# Mutating an antibody Fv against a Rhizobium DUF7007 protein

The starting design is an antibody Fv that sits on a DUF7007 domain-containing protein from Rhizobium, using all three heavy-chain CDRs and CDR-L3. All structures and binding effects here are computed, not measured.

Target: MAVIYADGIVFHMTSGHGGLHLSADRNTKVHPLLRKDTPWYEEDCEWTIVAVTFPDLFTAYERSMAEKTVRNIWPYAWEMIHGCVLAEGESWAKDRRAFD

Starting design: VH: QVQLQQSGAELVKPGASVKLSCKASGYFFFFASIHWVKQRPGQGLEWIGEIWHRVGVANYNQIFEGKATLTVDKSSTTAYLQLSSLTSEDSAVYYCARLSKSNPEQNYWGQGTSVTVSS VL: DIVMTQSPSSLTVTAGEKVTMTCKSSQSLLDSDTNKNDLTWYQQIPGQPPKLLIYWASTRASGVPDRFTGSGSGTDFTLTISSVQAEDLAVYYCQNFHGNTTTFGVGTKLELK

This is the structural model for those sequences.
């Protein structure tokens, strides 16, 4: 099953699984540090990459959750995109690497 | 952490309808589905269907078409199961669950809602 | 639609015994894109929701004791409990993801003598 989510963005569904497929034009607008090697963005966390790239396609609540998720999972990309340094407690992945 | 909180027990008359709710708290999977499962006393698990929250698309077990309707409140984290034209065969516990094919450790069940159809 | 057949319907055993139960699907559950079988095992204790035991046919979920082993591929799957404990008394369900549908087996009930 599939539905058009927006122009150039299609949501595909099978039992227990979904994903956003971005057209080539859409996918080239995803920041290189977040962009997948495929046009597929999985339903669990990777949709947040789509949400931070195209915030107008999402609600304010969804955008807030997506920003938190990207900071927590992809802190290096977040820092490079926003020109900042995340502090202790601001990113799960960054905090975990600090103990390695 | 993800928790699925279901609405309270229902005592209903034959022929009526009932609407059960399932509210997610903690991390919310906006593009994920919520599954609904029926279990009659002493019986096995029957899959009713699943609904993808953000797009509002449902997919049903054929035997529940016409009996069950899955909906969501897109402005919240709540999913609904409506059962119509109730009979004694509809007396069961109804679970909502987050089940994932690609990330199977995402396996969360509500506590269940008991529906009793009594004349 | 896919048919799931579990056997036996019930088992009565002595604590410490090895238990084997099977789940058979009418169609292969092997996903050729992932090379994983979309077959899940659950444990359900009376009065509780189902609990995840095994996913992708053979991967134990976090916190599941080593005595639980899932095996098989394609259409034939087995759940083995190497030494049954009192807390293992439950109904065990297999479940699939296939196409647009999800199906549960009818369950295998495990009881102590």
């Amino acid at each position: 099953m599939a539905v058009i989510y927006a122009d150039g963005i299609v949501f595909h569904m099978t039992s227990g699984h979904g994903g956003l497929h971005l057209s080539a034009d859409r996918n080239t607008k995803v920041h290189p540090l977040l962009r997948k090697d495929t046009p597929w963005y999985e339903e669990d966390c990777e949709w947040t990459i789509v949400a931070v790239t195209f915030p107008d396609l999402f609600t304010a609540y969804e955008r807030s959750m997506a920003e938190k998720t990207v900071r927590n999972i992809w802190p290096y990309a977040w820092e490079m995109i926003h020109g900042c340094v995340l502090a202790e407690g601001e990113s799960w992945a960054k905090d975990r690497r600090a103990f390695d | 952490q993800v928790q699925l909180q279901q609405s309270g027990a229902e005592l209903v008359k034959p022929g009526a309808s009932v609407k059960l709710s399932c509210k997610a708290s903690g991390y919310f999977f906006f593009f994920a589905s919520i599954h609904w499962v029926k279990q009659r006393p002493g019986q096995g698990l029957e899959w009713i269907g699943e609904i993808w929250h953000r797009v509002g698309v449902a997919n049903y077990n054929q035997i529940f078409e016409g009996k069950a309707t899955l909906t969501v409140d897109k402005s919240s984290t709540t999913a609904y199961l409506q059962l119509s034209s109730l009979t004694s065969e509809d007396s069961a516990v109804y679970y909502c669950a987050r089940l994932s094919k690609s990330n199977p450790e995402q396996n969360y069940w509500g506590q269940g809602t008991s529906v009793t159809v009594s004349s | 639609d896919i048919v799931m057949t579990q056997s036996p319907s019930s088992l009565t055993v002595t604590a410490g015994e090895k238990v084997t139960m099977t789940c058979k699907s009418s169609q292969s559950l092997l996903d050729s894109d992932t090379n994983k079988n979309d077959l899940t095992w659950y444990q359900q204790i009376p009065g509780q929701p189902p609990k995840l035991l095994i996913y992708w046919a053979s991967t134990r979920a976090s916190g599941v004791p080593d005595r639980f082993t899932g095996s098989g591929s394609g259409t034939d799957f087995t759940l083995t409990i190497s030494s049954v404990q009192a807390e293992d008394l439950a109904v065990y369900y297999c479940q699939n993801f296939h196409g647009n549908t999800t199906t549960f087996g009818v369950g295998t009930k495990l009881e102590l003598k």

H: and L: mark heavy- and light-chain residues, numbered sequentially along each chain; target residues have no prefix. CDR-H1 lies against the helices around W47 and M65, and CDR-H2 covers the strand residues F11 and M13. CDR-H3 and CDR-L3 meet the S15–H17 stretch, while H:R98 pairs with E43. Each mutant is compared with the parent sequence, the best design up to that point.

## The aromatic surface and its neighbours

H:F31N replaces a ring nestled among Y5, F11, L20, E43, W47 and F58. The mutant is predicted to bind worse. Asparagine only hydrogen-bonds to Y5, probably too little to repay the lost packing.

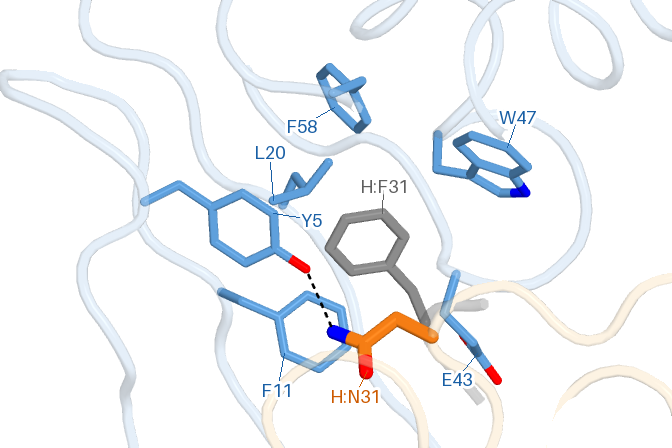
H:F31N is shown with Y5, F11, W47 and F58, with the old side chain gray, the new one orange and target residues blue. Each close-up shows one of several predicted models, with close polar atoms joined by dashes; the text goes by what most predictions agree on, which may be fewer bonds.

H:R54W + H:V57F + L:N100V changes an arginine bonded to Y5 and E62, a valine against M13 and a peripheral asparagine. A large loss is predicted. The complex cannot be modelled reliably, so contacts offer no explanation.

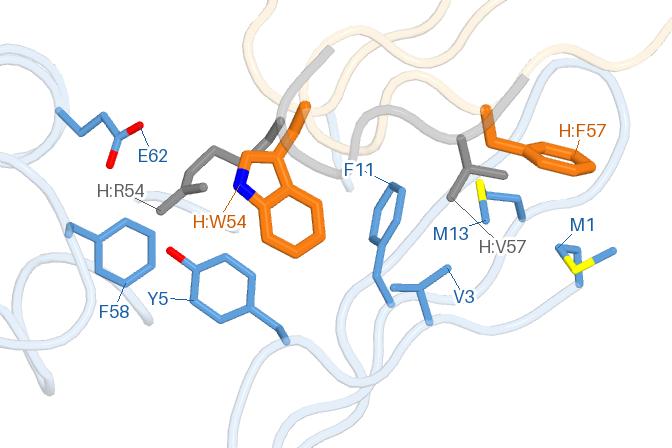
H:R54W and H:V57F are shown with Y5, F11, M13 and E62.

H:H35L + H:R98N alters a histidine grazing G16 and the arginine paired with E43. This is expected to reduce affinity sharply. No dependable binding geometry emerges, though losing the salt bridge is a plausible cause.

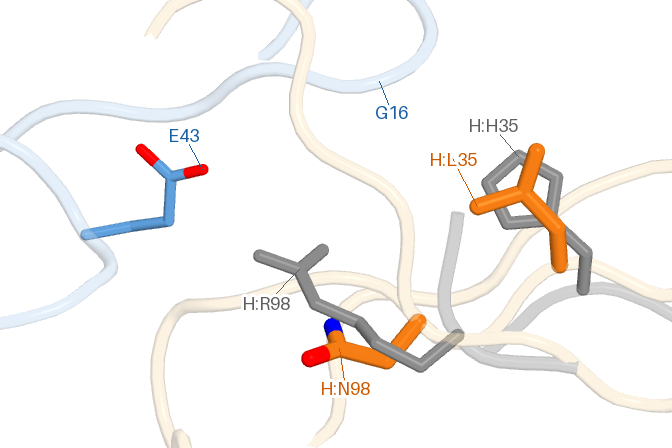
H:R98N and H:H35L appear beside G16 and E43.

H:W52Y swaps the indole lying on F11 and M13 for a phenol. The result is a predicted loss. Tyrosine keeps both partners, adds H17 and hydrogen-bonds to the T14 and H17 backbones, so the contacts do not explain the result. The broader indole may simply fit better.

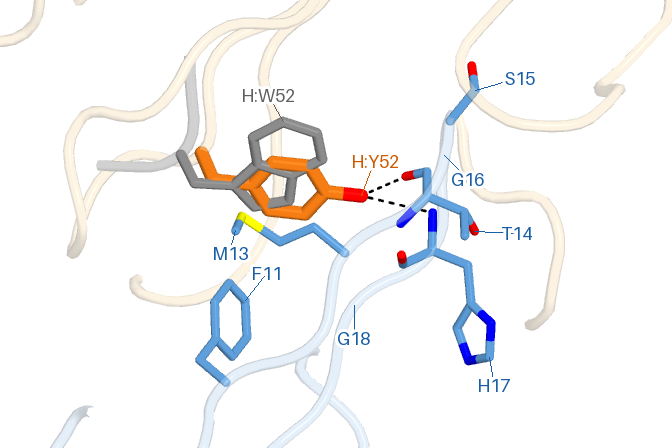
H:W52Y is shown against F11 and the M13–G18 stretch.

## CDR-H1 beside D44 and the helices

H:F29P + H:F30V replaces two rings, the first touching D44 and the second W47, Y61, E62 and M65. The pair is predicted to bind better and becomes the parent sequence. Proline retains D44, valine retains W47 and E62, and H:R98 gains a salt bridge to D44. Smaller residues may seat the loop more easily, but neither mutation is tested alone.

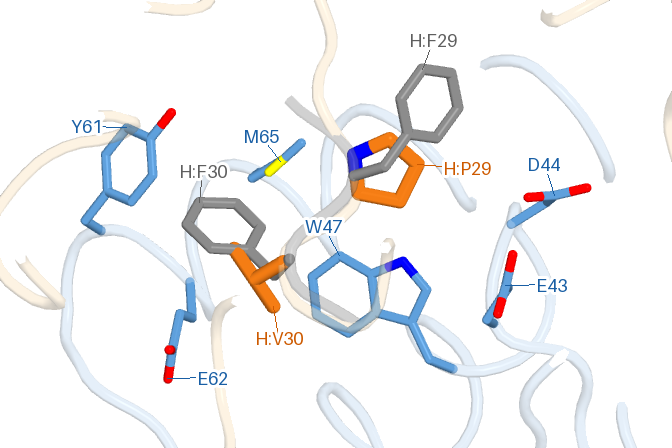
H:F30V and H:F29P are shown with D44, W47, Y61, E62 and M65.

H:P29M + H:L99I + L:T101I changes that proline on D44, a leucine skimming G16 and a threonine whose backbone bonds to S15. The combination is expected to reduce affinity. Both isoleucines behave like their predecessors, but methionine has no stable partner and H:Y27 leaves M65, suggesting that proline helps position CDR-H1.

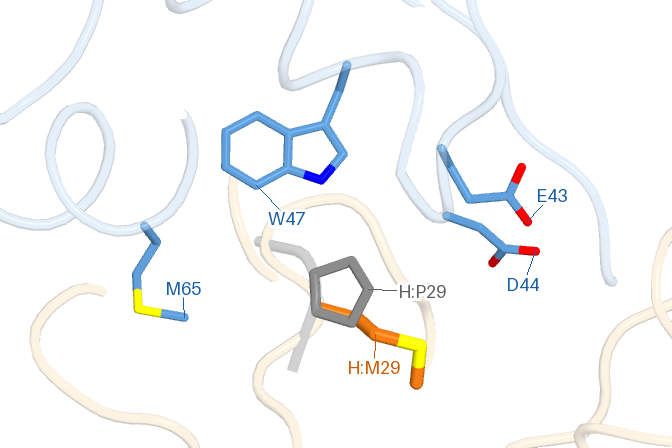
H:P29M appears with E43, D44, W47 and M65.

## The F11 patch and the acidic loop

H:R54L removes the arginine that hydrogen-bonds to Y5 and forms a salt bridge with E62. It brings a predicted gain and is carried forward. Leucine lies against F11, E43 and W47, H:W52 gains a bond to the H17 backbone, and H:Y27 shifts from D44 and M65 to W92. This largely aromatic patch apparently rewards a compact hydrophobe more than an ion pair at its edge.

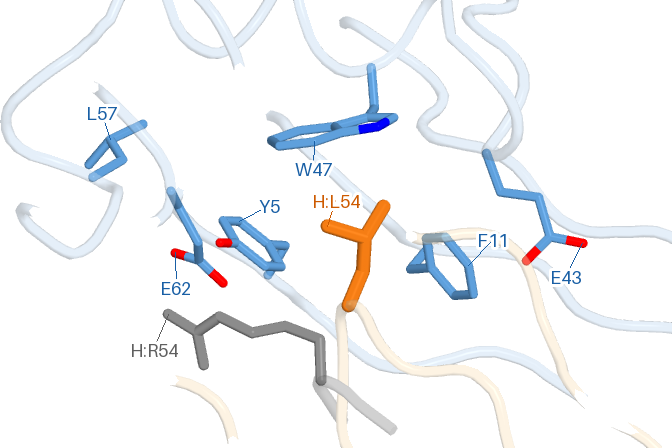
H:R54L is shown among Y5, F11, E43, W47 and E62.

H:S102Y enlarges a residue resting on H17. Predicted binding is essentially unchanged, and the parent sequence keeps serine. Tyrosine also rests on H17, and a new hydrogen bond from H:N103 to D44 brings no evident benefit.

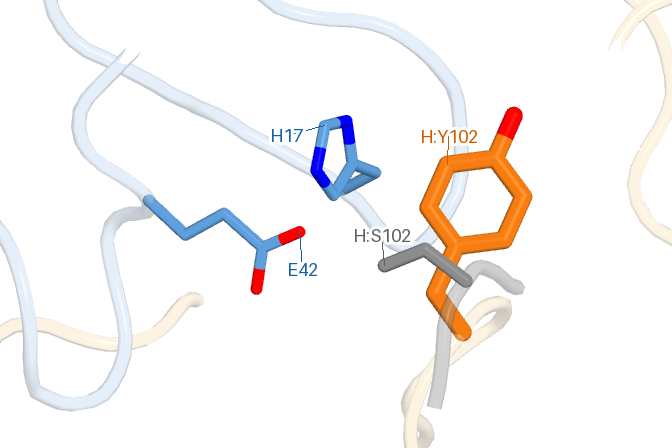
H:S102Y appears beside H17 and E42.

H:R98Y + H:N103Y replaces the salt-bridge partner of E43 and an asparagine at the fringe of D44. The mutant is predicted to bind much worse. H:Y103 reaches D44, but H:Y98 makes no lasting contact. Both mutants lacking H:R98 fare badly, which suggests that the acidic loop needs this positive charge, although each carries a second mutation.

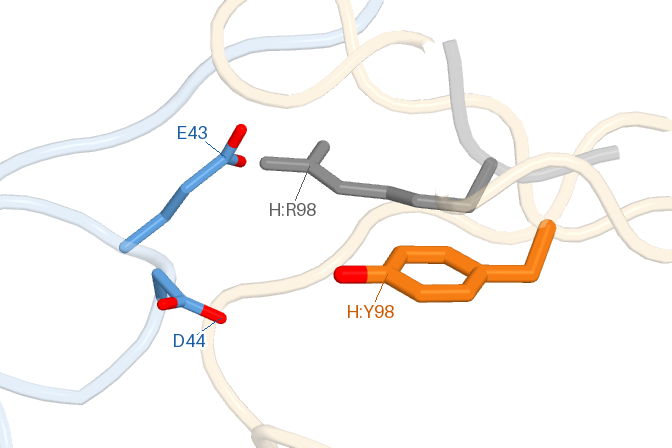
H:R98Y is shown with E43 and D44.

H:W52Y + H:Q106W changes the tryptophan, now touching M1, F11, M13 and T14 and bonded to H17, and a glutamine bonded to D44. A large predicted loss follows. Tyrosine repeats its earlier contacts, H:W106 leans on D44 and C45, and H:L54 loses F11 and W47. H:W52Y is already unfavorable alone, and removing a polar partner of D44 may add to the cost.

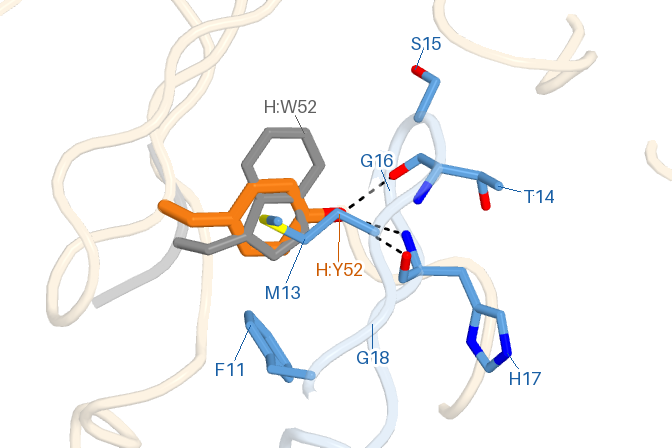
H:W52Y is drawn with F11, M13, T14 and H17.

H:L54D + L:T101V alters the leucine against F11, E43 and W47 and the threonine bonded through its backbone to S15. The pair is expected to reduce affinity greatly. Valine preserves that bond. Aspartate hydrogen-bonds to Y5 but sits near E62, which loses a salt bridge with H:K74. Charge repulsion and lost hydrophobic contact are the likely causes.

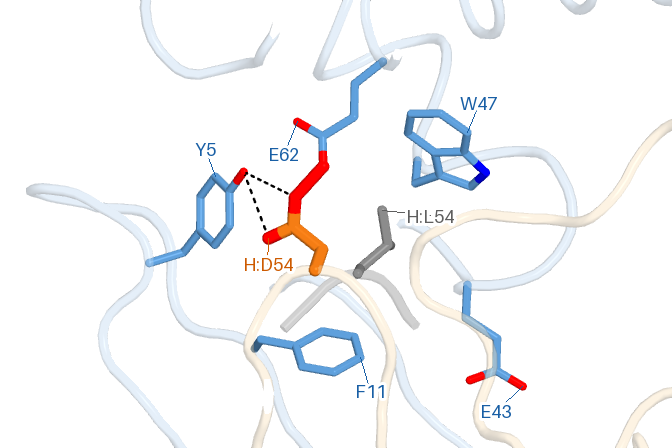
H:L54D is shown among Y5, F11, E43, W47 and E62.

## Around W92, W47 and the S15 loop

H:Y27S + L:T101P changes the tyrosine on W92 and the same threonine at S15. This mutant is predicted to bind far worse. Serine scarcely reaches W92, and proline loses the S15 bond. Isoleucine and valine both keep that bond, so proline's constrained backbone, which lacks an amide hydrogen, may matter alongside the missing ring.

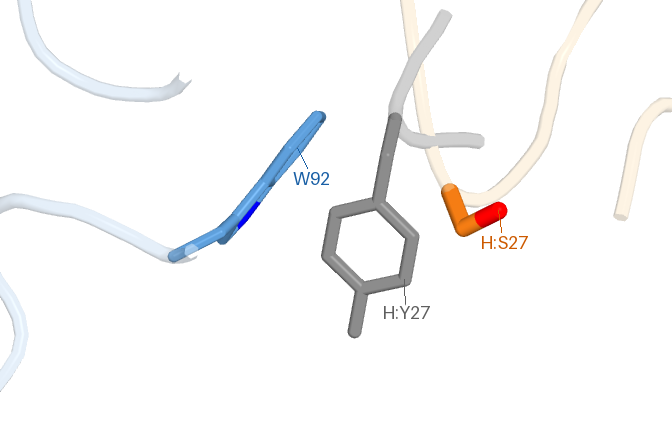
H:Y27S appears with W92.

H:L99F enlarges the leucine that only brushes G16. The outcome is a predicted loss. Phenylalanine engages G16 no better, while H:S102 loses H17 and L:T102 loses its bond to S15. The rigid ring probably disturbs neighbouring loops.

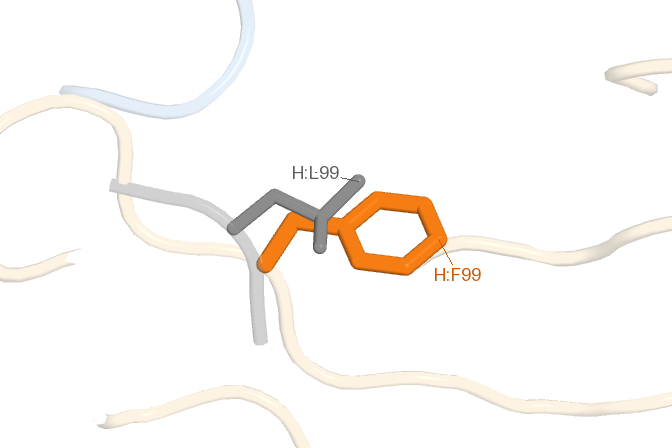
H:L99F is shown with no target residue near enough to draw.

H:F31T + H:L99R + H:S102Y changes a phenylalanine now lying on W47, Y61, E62 and M65, the leucine near G16 and the serine on H17. Together they are expected to enhance affinity, and all three enter the parent sequence.

Threonine tucks against F11, G18, L20 and W47, bonding backbone to backbone with G18 and also to the E43 backbone. Arginine hydrogen-bonds to both the side chain and backbone of S15, tyrosine stays on H17, and H:Y27 moves from W92 to D44 and W47. Threonine combines packing with hydrogen bonding, which asparagine at this position does not achieve. Since H:S102Y alone is neutral, the benefit probably comes from one or both of the other mutations.

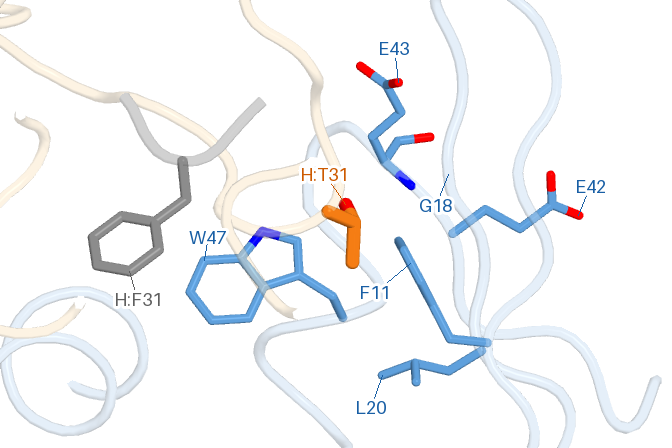
H:F31T is shown with F11, G18, L20, E43 and W47, with the old binder laid onto the new pose.

H:T31F + H:S100R replaces that threonine at G18 and W47, along with a serine loosely adjoining G16, E43 and D44. The predicted loss is large. Arginine forms a salt bridge with D44, but phenylalanine returns to W47, Y61 and M65 without threonine's backbone bonds, and H:Y27 loses D44 and W47. The added ion pair seemingly cannot offset an unseated CDR-H1.

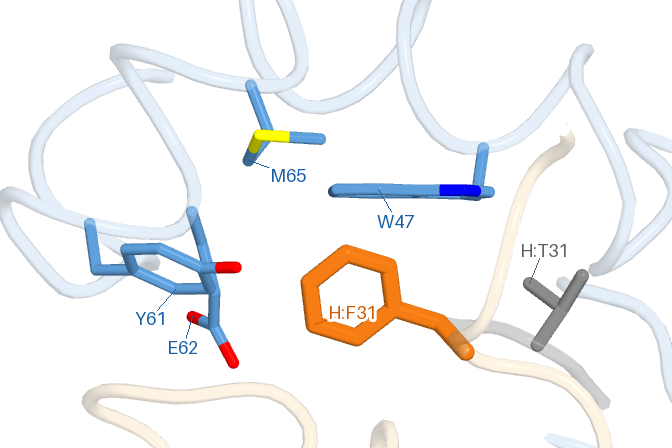
H:T31F is shown with W47, Y61, E62 and M65, with the old binder overlaid on the new pose.

H:H53Y + L:G99Q + L:T102I changes a histidine grazing E62, a glycine bonded to the S15 backbone and a threonine now marginal to S15. Predicted affinity stays about level, so the parent sequence stands. Tyrosine meets E62, glutamine loses S15 and isoleucine remains marginal. A new bond from L:N100 to the S15 backbone may compensate.

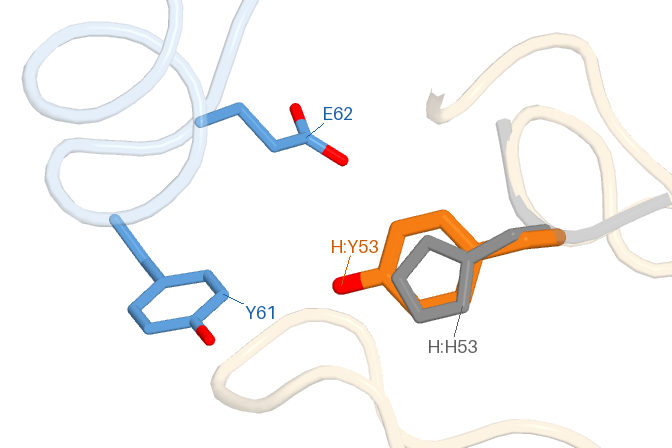
H:H53Y appears beside Y61 and E62.

## The whole interface

The best design carries H:F29P + H:F30V + H:F31T + H:R54L + H:L99R + H:S102Y. It is predicted to bind far better than the start, and its interface is modelled with confidence.

Final design: VH: QVQLQQSGAELVKPGASVKLSCKASGYFPVTASIHWVKQRPGQGLEWIGEIWHLVGVANYNQIFEGKATLTVDKSSTTAYLQLSSLTSEDSAVYYCARRSKYNPEQNYWGQGTSVTVSS VL: DIVMTQSPSSLTVTAGEKVTMTCKSSQSLLDSDTNKNDLTWYQQIPGQPPKLLIYWASTRASGVPDRFTGSGSGTDFTLTISSVQAEDLAVYYCQNFHGNTTTFGVGTKLELK

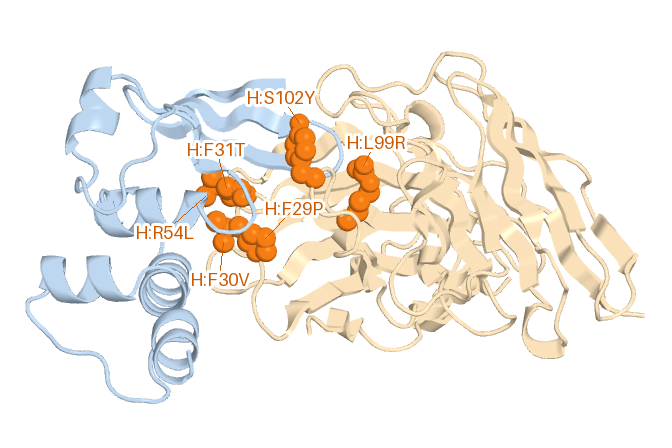
The final complex shows the target in pale blue and the binder in pale orange, with side chains that differ from the start as orange spheres.

The predictions favor hydrophobic cover over the target's strands, with tryptophan at H:52 and leucine at H:54, both supported by single mutations. Around W47 they favor tyrosine at H:27 followed by compact proline, valine and threonine at H:29 to H:31, although that evidence comes from combined mutations. The target's loops call for polar partners: arginine at H:98 for E43, a long hydrogen-bond donor such as arginine at H:99 for S15, and backbone bonds to S15, G16 and G18. H:102 accepts either serine or tyrosine.

The predictions disfavor asparagine at H:31, tyrosine at H:52 and phenylalanine at H:99. With less certainty, they also argue against an acid at H:54 near E62, loss of the H:98 charge and proline at L:101. Extra hydrogen bonds or salt bridges appear to help only when the surrounding packing and loop placement also suit the target.